Designing a minibinder for a GST N-terminal domain-containing protein

The target is a GST N-terminal domain-containing protein, of which this sequence may be one domain: MESAETQSHVSIYTTPACHFCHMAKDFLKEKNISYTEYNVSEDQNKRAEMIDMTGQMGVPVIKIGDDIIIGFNEEKILELLNR

The starting binder has 91 residues: SLANLSKFERIAAKGLQKEFLKFAKKKGLTEVSVEEAKRLHEEMIEDLKNGGENHYDPDMLELHKEMAEIVFAEAEEQGAENFLAFAAKNQ

Co-folded model of the target and the binder:
Amino acid sequence: MESAETQSHVSIYTTPACHFCHMAKDFLKEKNISYTEYNVSEDQNKRAEMIDMTGQMGVPVIKIGDDIIIGFNEEKILELLNR
Amino acid sequence: SLANLSKFERIAAKGLQKEFLKFAKKKGLTEVSVEEAKRLHEEMIEDLKNGGENHYDPDMLELHKEMAEIVFAEAEEQGAENFLAFAAKNQ
Repeated sequence: MESAETQSHVSIYTTPACHFCHMAKDFLKEKNISYTEYNVSEDQNKRAEMIDMTGQMGVPVIKIGDDIIIGFNEEKILELLNR
Repeated sequence: SLANLSKFERIAAKGLQKEFLKFAKKKGLTEVSVEEAKRLHEEMIEDLKNGGENHYDPDMLELHKEMAEIVFAEAEEQGAENFLAFAAKNQ
């Protein structure tokens, strides 16, 4: 069992209409990165959590461990996952 | 009024003020009247509509506008001379 030792928890905050959110999920799937998705159009608690964390209301927001990425940034995602 | 905001609305109002402070800082602004803040907020909304690093759904843009109206009204009620100081205090 190798996975417990090597992966920060990844969460992505999305809406159904968000094009960059689809791109981010495709990227994470391509890299075989496990993630939890929160649809903030349906989950008011997660929408509030996202706004509280980032001070803004846009998606995607990608949380990797304690680090937060606003928007879809492949380079930053890989950087945080390889630290 | 701020007295009637739900917990969610308080979080949203606080978030937009933090975003406004960042926006003003990028423009090198240290003092902004409430009247000028309203104008600057319109500029922010246009930037958010046109994209950037992430996407604002229409209902989130509407929430942003609604919360901003309430925040600006409160700043006026309190006689705030510098909106940036008012917003920073609410963090």

The site on the target combines a helix face running from Gln44 to Asp52, the loop from Gly55 to Pro60, and nearby residues including Thr15, Cys18, Phe20, Val40 and Ile70. All structures and binding changes here are computed predictions, not experimental observations. Each candidate mutates the current lead, the best binder so far, and replaces it only if it ranks better.

1. What does p.Phe8Ile do in the binder's first helix, where Phe8 rests against target Gln44, Arg47, Ala48 and Ile51? Prediction: The candidate ranks worse. It has no reliable pose, but a short, branched side chain may cover this helix face less well than a ring.

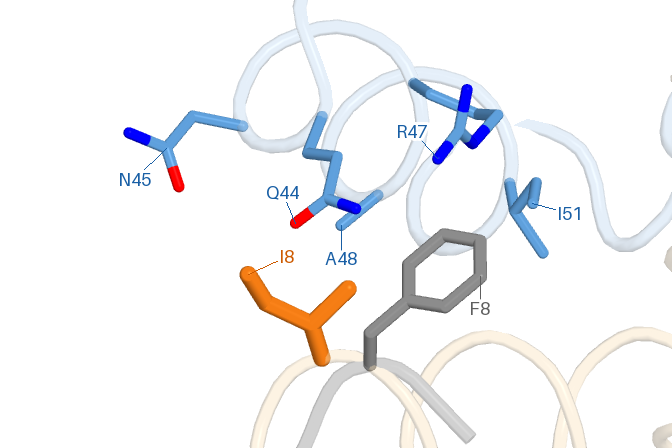
The p.Phe8Ile mutation, with the old side chain gray, the new one orange, and target residues including Gln44, Arg47 and Ala48 blue. Here and below, any dashes link polar atoms that lie close in one sampled model; the text follows the consensus of the predictions, so the two can differ.

2. Does p.Asn50Lys matter, given that Asn50 in the binder's second helix makes no lasting target contact? Prediction: The mutation is expected to help and joins the current lead. The lysine finds no steady partner either, so contacts do not explain the gain.

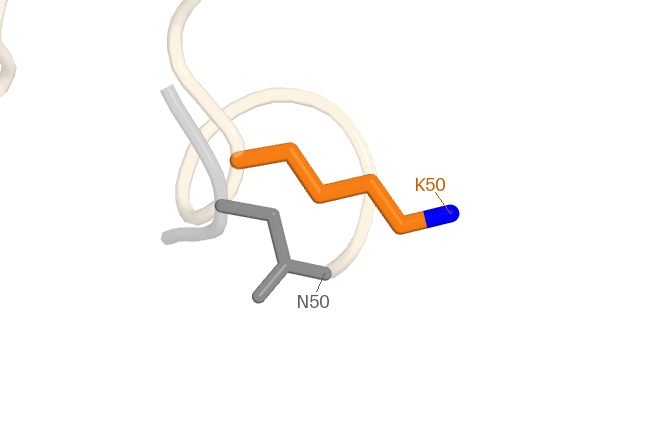
The p.Asn50Lys mutation, with no target residue near enough to draw.

3. How does p.Asn54Leu fare, replacing a binder loop residue that hydrogen-bonds to target Gln56? Prediction: It ranks far worse. Leucine lies against target Gly58, Val59, Ile70 and Gly71. Binder Tyr56 trades its hydrogen bond to the target Met57 backbone for one to Gln56, and binder Phe8 leaves target Gln44. Leucine's particular shape may shift the fit, though the cause is unclear.

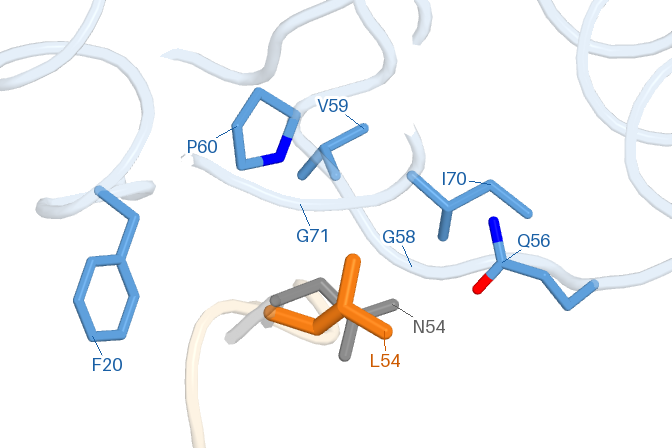
The p.Asn54Leu mutation beside target Gln56, Gly58, Val59 and Ile70.

4. What follows from p.Tyr56Leu, where the binder's tyrosine covers target Met57 and Gly58 and hydrogen-bonds to the Met57 backbone? Prediction: The candidate is predicted to bind far more weakly, and its placement is uncertain. This target loop probably suits a flat ring bearing a hydroxyl, and leucine offers neither.

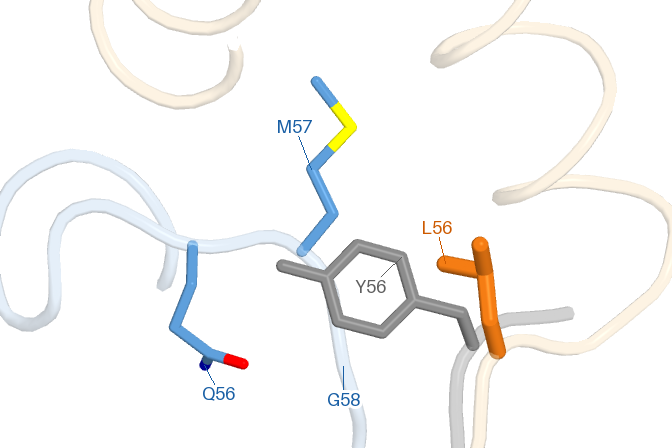
The p.Tyr56Leu mutation with target Gln56, Met57 and Gly58.

5. What about p.Met60Trp in the binder's third helix, where methionine nestles against target Arg47 and Met57? Prediction: It is expected to hurt greatly. No dependable pose emerges; the rigid indole may be too bulky for a space that a flexible chain fills.

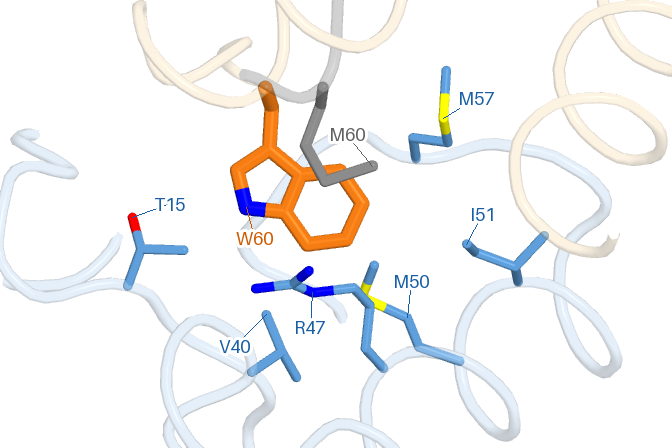
The p.Met60Trp mutation among target Val40, Arg47 and Met57.

6. How does p.Leu16Met affect a first-helix position that only grazes target Met57? Prediction: The candidate ranks better and becomes the current lead. The contact stays marginal, leaving the improvement without a clear structural explanation.

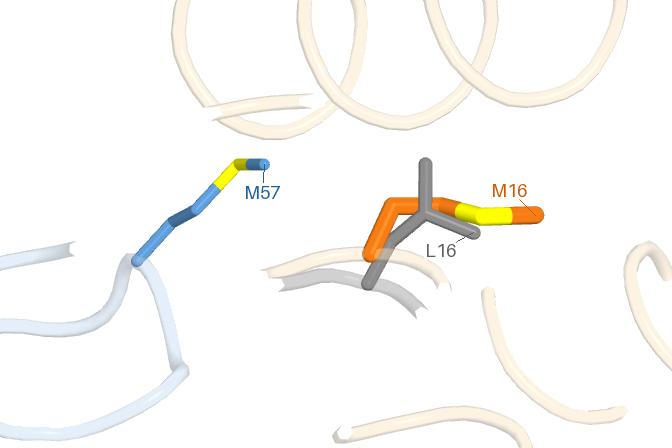
The p.Leu16Met mutation near target Met57.

7. What does p.Met16His+p.Met60Gln do, when binder Met16 brushes target Met57 and binder Met60 sits against target Val40, Arg47 and Met57? Prediction: Predicted binding is far weaker. The histidine remains peripheral. Binder Gln60 and Glu19 gain hydrogen bonds to the target Met57 backbone, while binder Tyr56 loses its own. Polar bonds may not repay the lost nonpolar packing, but neither mutation is tested alone.

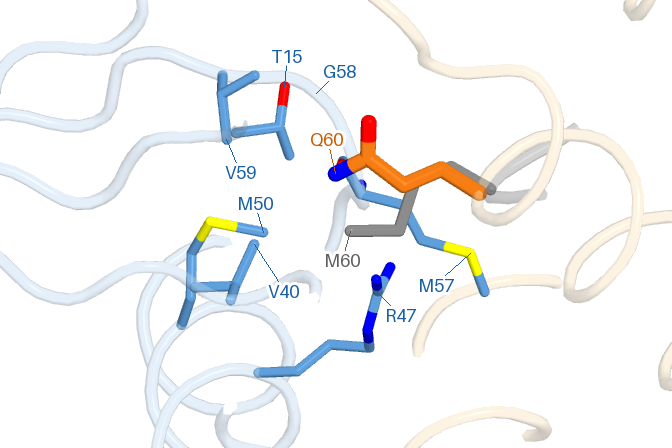
The p.Met60Gln mutation among target Val40, Arg47 and Met57.

8. What comes of p.Ile11Leu, where the binder's first helix meets target Ala48, Ile51 and Asp52? Prediction: It ranks far worse and cannot be placed with confidence. The two side chains are isomers, which suggests that branching matters here as well as hydrophobicity.

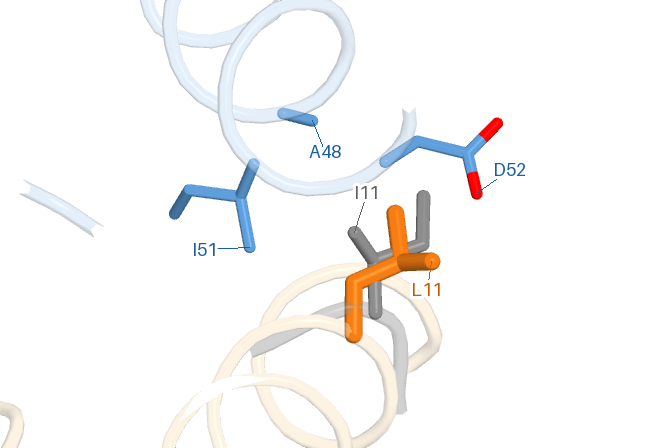
The p.Ile11Leu mutation facing target Ala48, Ile51 and Asp52.

9. How does p.Ile11Trp+p.Tyr56Leu fare, changing both the isoleucine on target Ala48, Ile51 and Asp52 and the tyrosine on target Gln56, Met57 and Gly58? Prediction: The pair is expected to hurt greatly, and its pose is unresolved. The leucine was already damaging alone, so tryptophan's share is unknown.

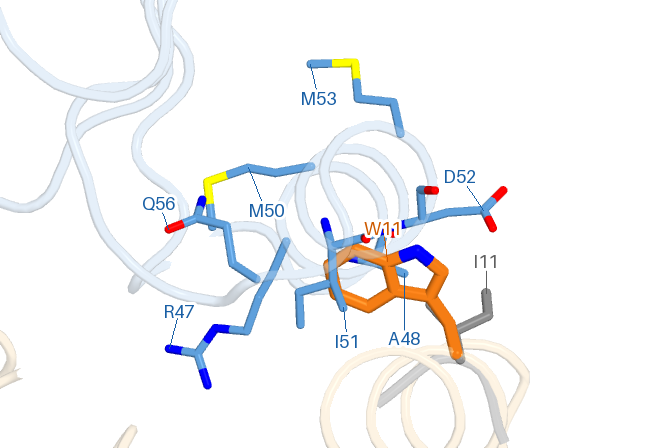
The p.Ile11Trp mutation laid onto the earlier design's pose, near target Ala48, Ile51 and Asp52.

10. What happens with p.Tyr56Met, where tyrosine lies on target Met57 and Gly58 and hydrogen-bonds to Gln56 and the Met57 backbone? Prediction: Predicted binding is much weaker, with no trustworthy pose. Like leucine, methionine seems unable to stand in for the ring and its hydroxyl.

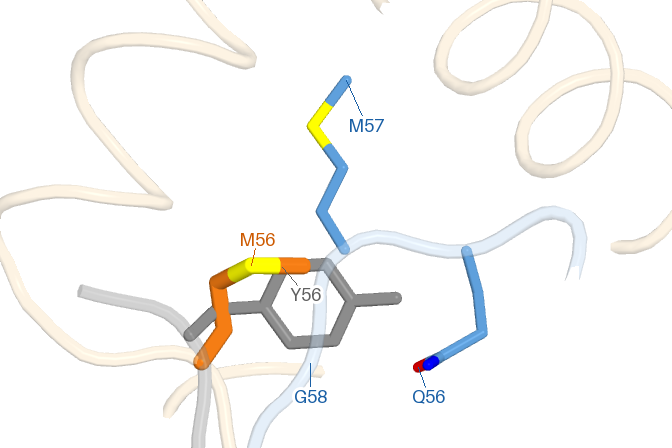
The p.Tyr56Met mutation with target Gln56, Met57 and Gly58.

11. What does p.Glu53Asp+p.Asp57Ser do to the binder loop, whose Glu53 skims target Gly71 and Phe72 and whose Asp57 hydrogen-bonds to target Thr15? Prediction: The candidate ranks far worse. Binder Asp53 meets target Gly71 and bonds backbone to backbone with Phe72, but the serine has no steady partner. Binder Asp59 also loses its salt bridge to target Arg47. Releasing target Thr15 may contribute, though the mutations are not separated.

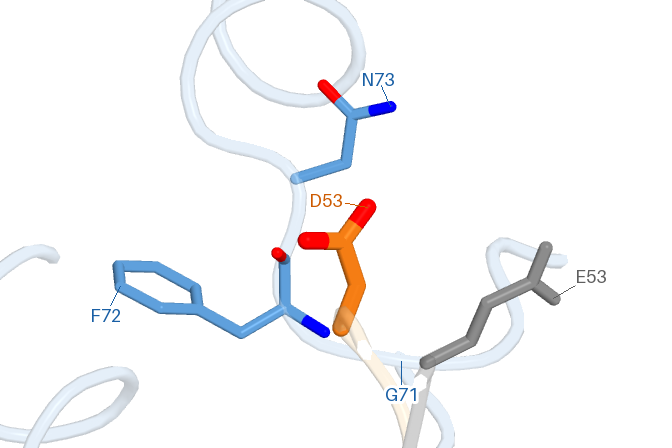
The p.Glu53Asp mutation beside target Gly71, Phe72 and Asn73.

12. How does p.Met60Tyr suit the space methionine occupies between target Val40, Arg47 and Met57? Prediction: This candidate is predicted to bind much more weakly. Its pose is unreliable, but as with tryptophan, a stiff ring probably fits less well than a slender, nonpolar chain.

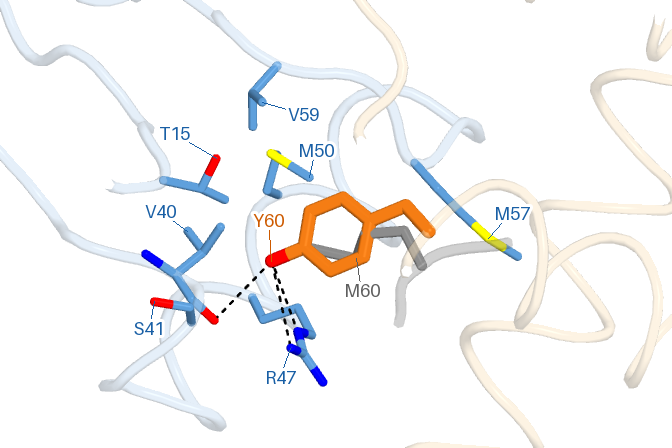
The p.Met60Tyr mutation among target Val40, Arg47 and Met57.

13. What about p.Ile11Val+p.Asn54Asp, where isoleucine contacts target Ala48, Ile51 and Asp52, and asparagine bonds to target Gln56 and touches Gly58? Prediction: It ranks far worse and yields no convincing pose. Valine removes a little packing surface and aspartate adds a negative charge; either or both could be responsible.

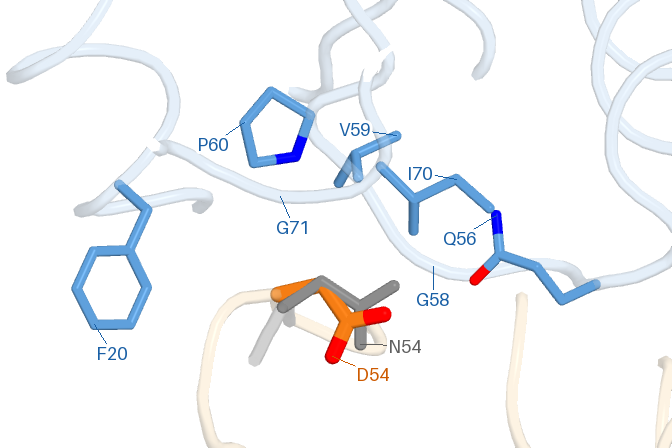
The p.Asn54Asp mutation near target Gln56, Gly58 and Ile70.

14. What does p.Phe8Trp change, where phenylalanine lies along target Gln44, Arg47 and Ala48? Prediction: The mutation is expected to hurt considerably. Tryptophan sits on target Asn45 and Ala48, binder His55 gains packing with target Val59, and binder Asp59 loses its salt bridge. The larger ring apparently cannot keep the seat beside target Gln44 and Arg47.

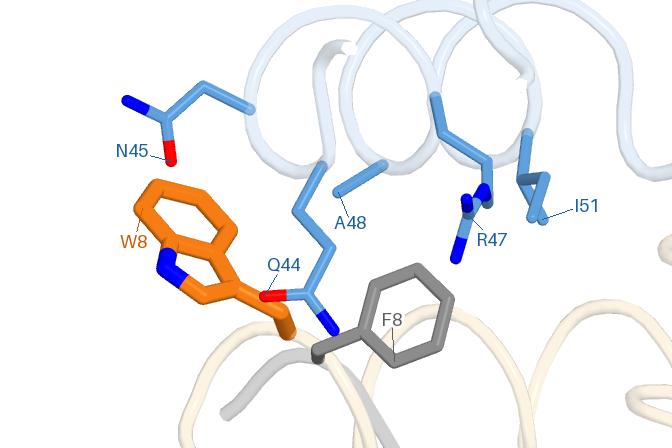
The p.Phe8Trp mutation with target Gln44, Asn45, Arg47 and Ala48.

15. How does p.Ile11Arg fare in isoleucine's place against target Ala48, Ile51 and Asp52? Prediction: Predicted binding is far weaker, and the placement is uncertain. Despite the nearby aspartate, this patch seems to favor isoleucine's compact shape over a long, positively charged chain.

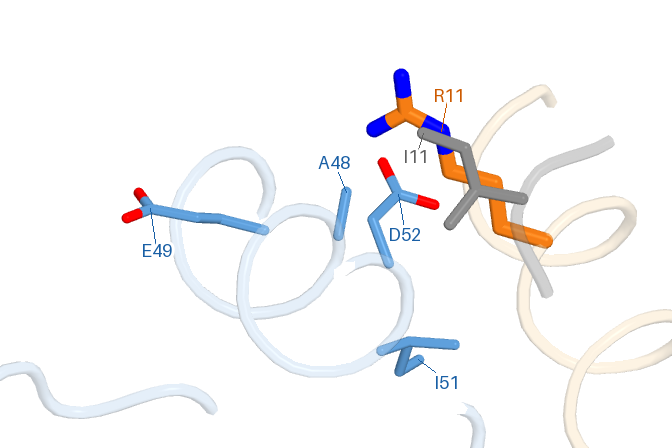
The p.Ile11Arg mutation facing target Ala48, Glu49, Ile51 and Asp52.

16. What results from p.Phe8Leu+p.His55Leu, when phenylalanine touches target Gln44, Arg47 and Ala48, and histidine touches target Cys18 and bonds backbone to backbone with Val59? Prediction: The pair ranks far worse. The backbone bond survives, but packing against target Arg47 and Cys18 disappears, as does binder Asp59's salt bridge. Binder Asn54 and Tyr56 gain packing with target Ile70 and Gln56, respectively. Losing either ring could account for the decline.

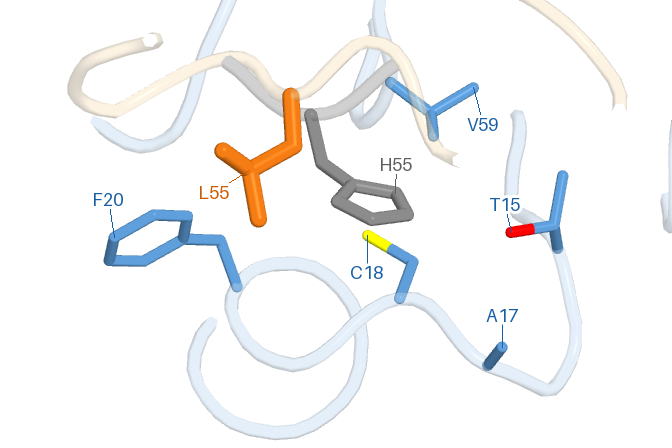
The p.His55Leu mutation beside target Ala17, Cys18 and Val59.

17. What results from p.Phe8Tyr+p.Asn54Ile, when phenylalanine touches target Gln44, Arg47 and Ala48, and asparagine bonds to target Gln56 and touches Gly58? Prediction: The candidate is predicted to bind more tightly and becomes the current lead. Binder Tyr8 keeps the ring's contacts and adds a hydrogen bond to target Arg47, while binder Ile54 rests on target Gly58 and Ile70. Binder Glu53 and His55 gain packing with target Phe20 and Val59, respectively. Binder Tyr56 loses its bond to the target Met57 backbone, and binder Asp59 its salt bridge. The added hydroxyl and packing may outweigh these losses, but neither mutation can be credited alone.

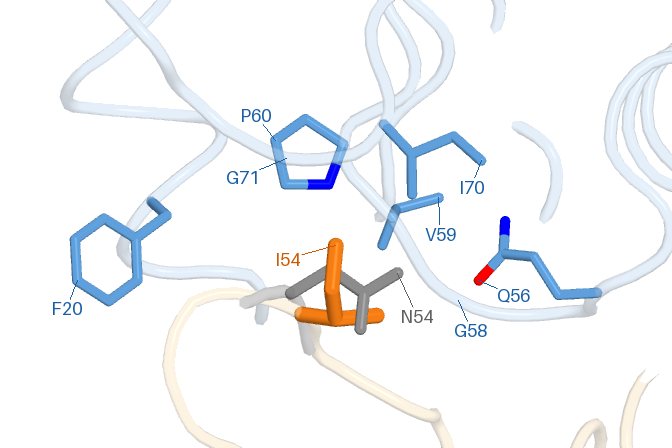
The p.Asn54Ile mutation near target Phe20, Gln56, Gly58 and Ile70.

The best design carries p.Phe8Tyr+p.Leu16Met+p.Asn50Lys+p.Asn54Ile. It ranks far better than the start and has a confidently predicted interface. Its sequence is: SLANLSKYERIAAKGMQKEFLKFAKKKGLTEVSVEEAKRLHEEMIEDLKKGGEIHYDPDMLELHKEMAEIVFAEAEEQGAENFLAFAAKNQ

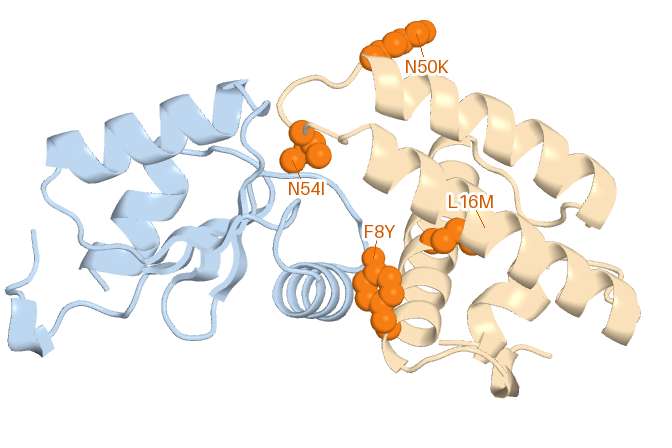
The whole final complex, with the target pale blue, the binder pale orange, and side chains that differ from the start as orange spheres.

What does this target want from a binder? Against the target helix, the predictions favor a single aromatic ring at binder position 8, with tyrosine able to bond to target Arg47, and isoleucine at position 11. Around target Met57, they favor binder Tyr56 and a flexible, nonpolar Met60, supported by binder Leu63 and His64, which are untested.

In the binder loop, the best design keeps His55 against target Cys18 and Val59, and Asp57 bonded to target Thr15, though both are changed only in paired mutations. Binder Ile54 is favored together with Tyr8, whereas leucine at 54 alone is not. Binder Met16 and Lys50 are expected to help for reasons their contacts do not reveal, and binder Asp59's salt bridge appears dispensable.

The predictions argue against isoleucine or tryptophan at binder position 8, leucine or arginine at 11, leucine or methionine at 56, and bulky aromatic rings at 60. At these positions, exact side-chain shape appears to count for more than size or hydrophobicity alone.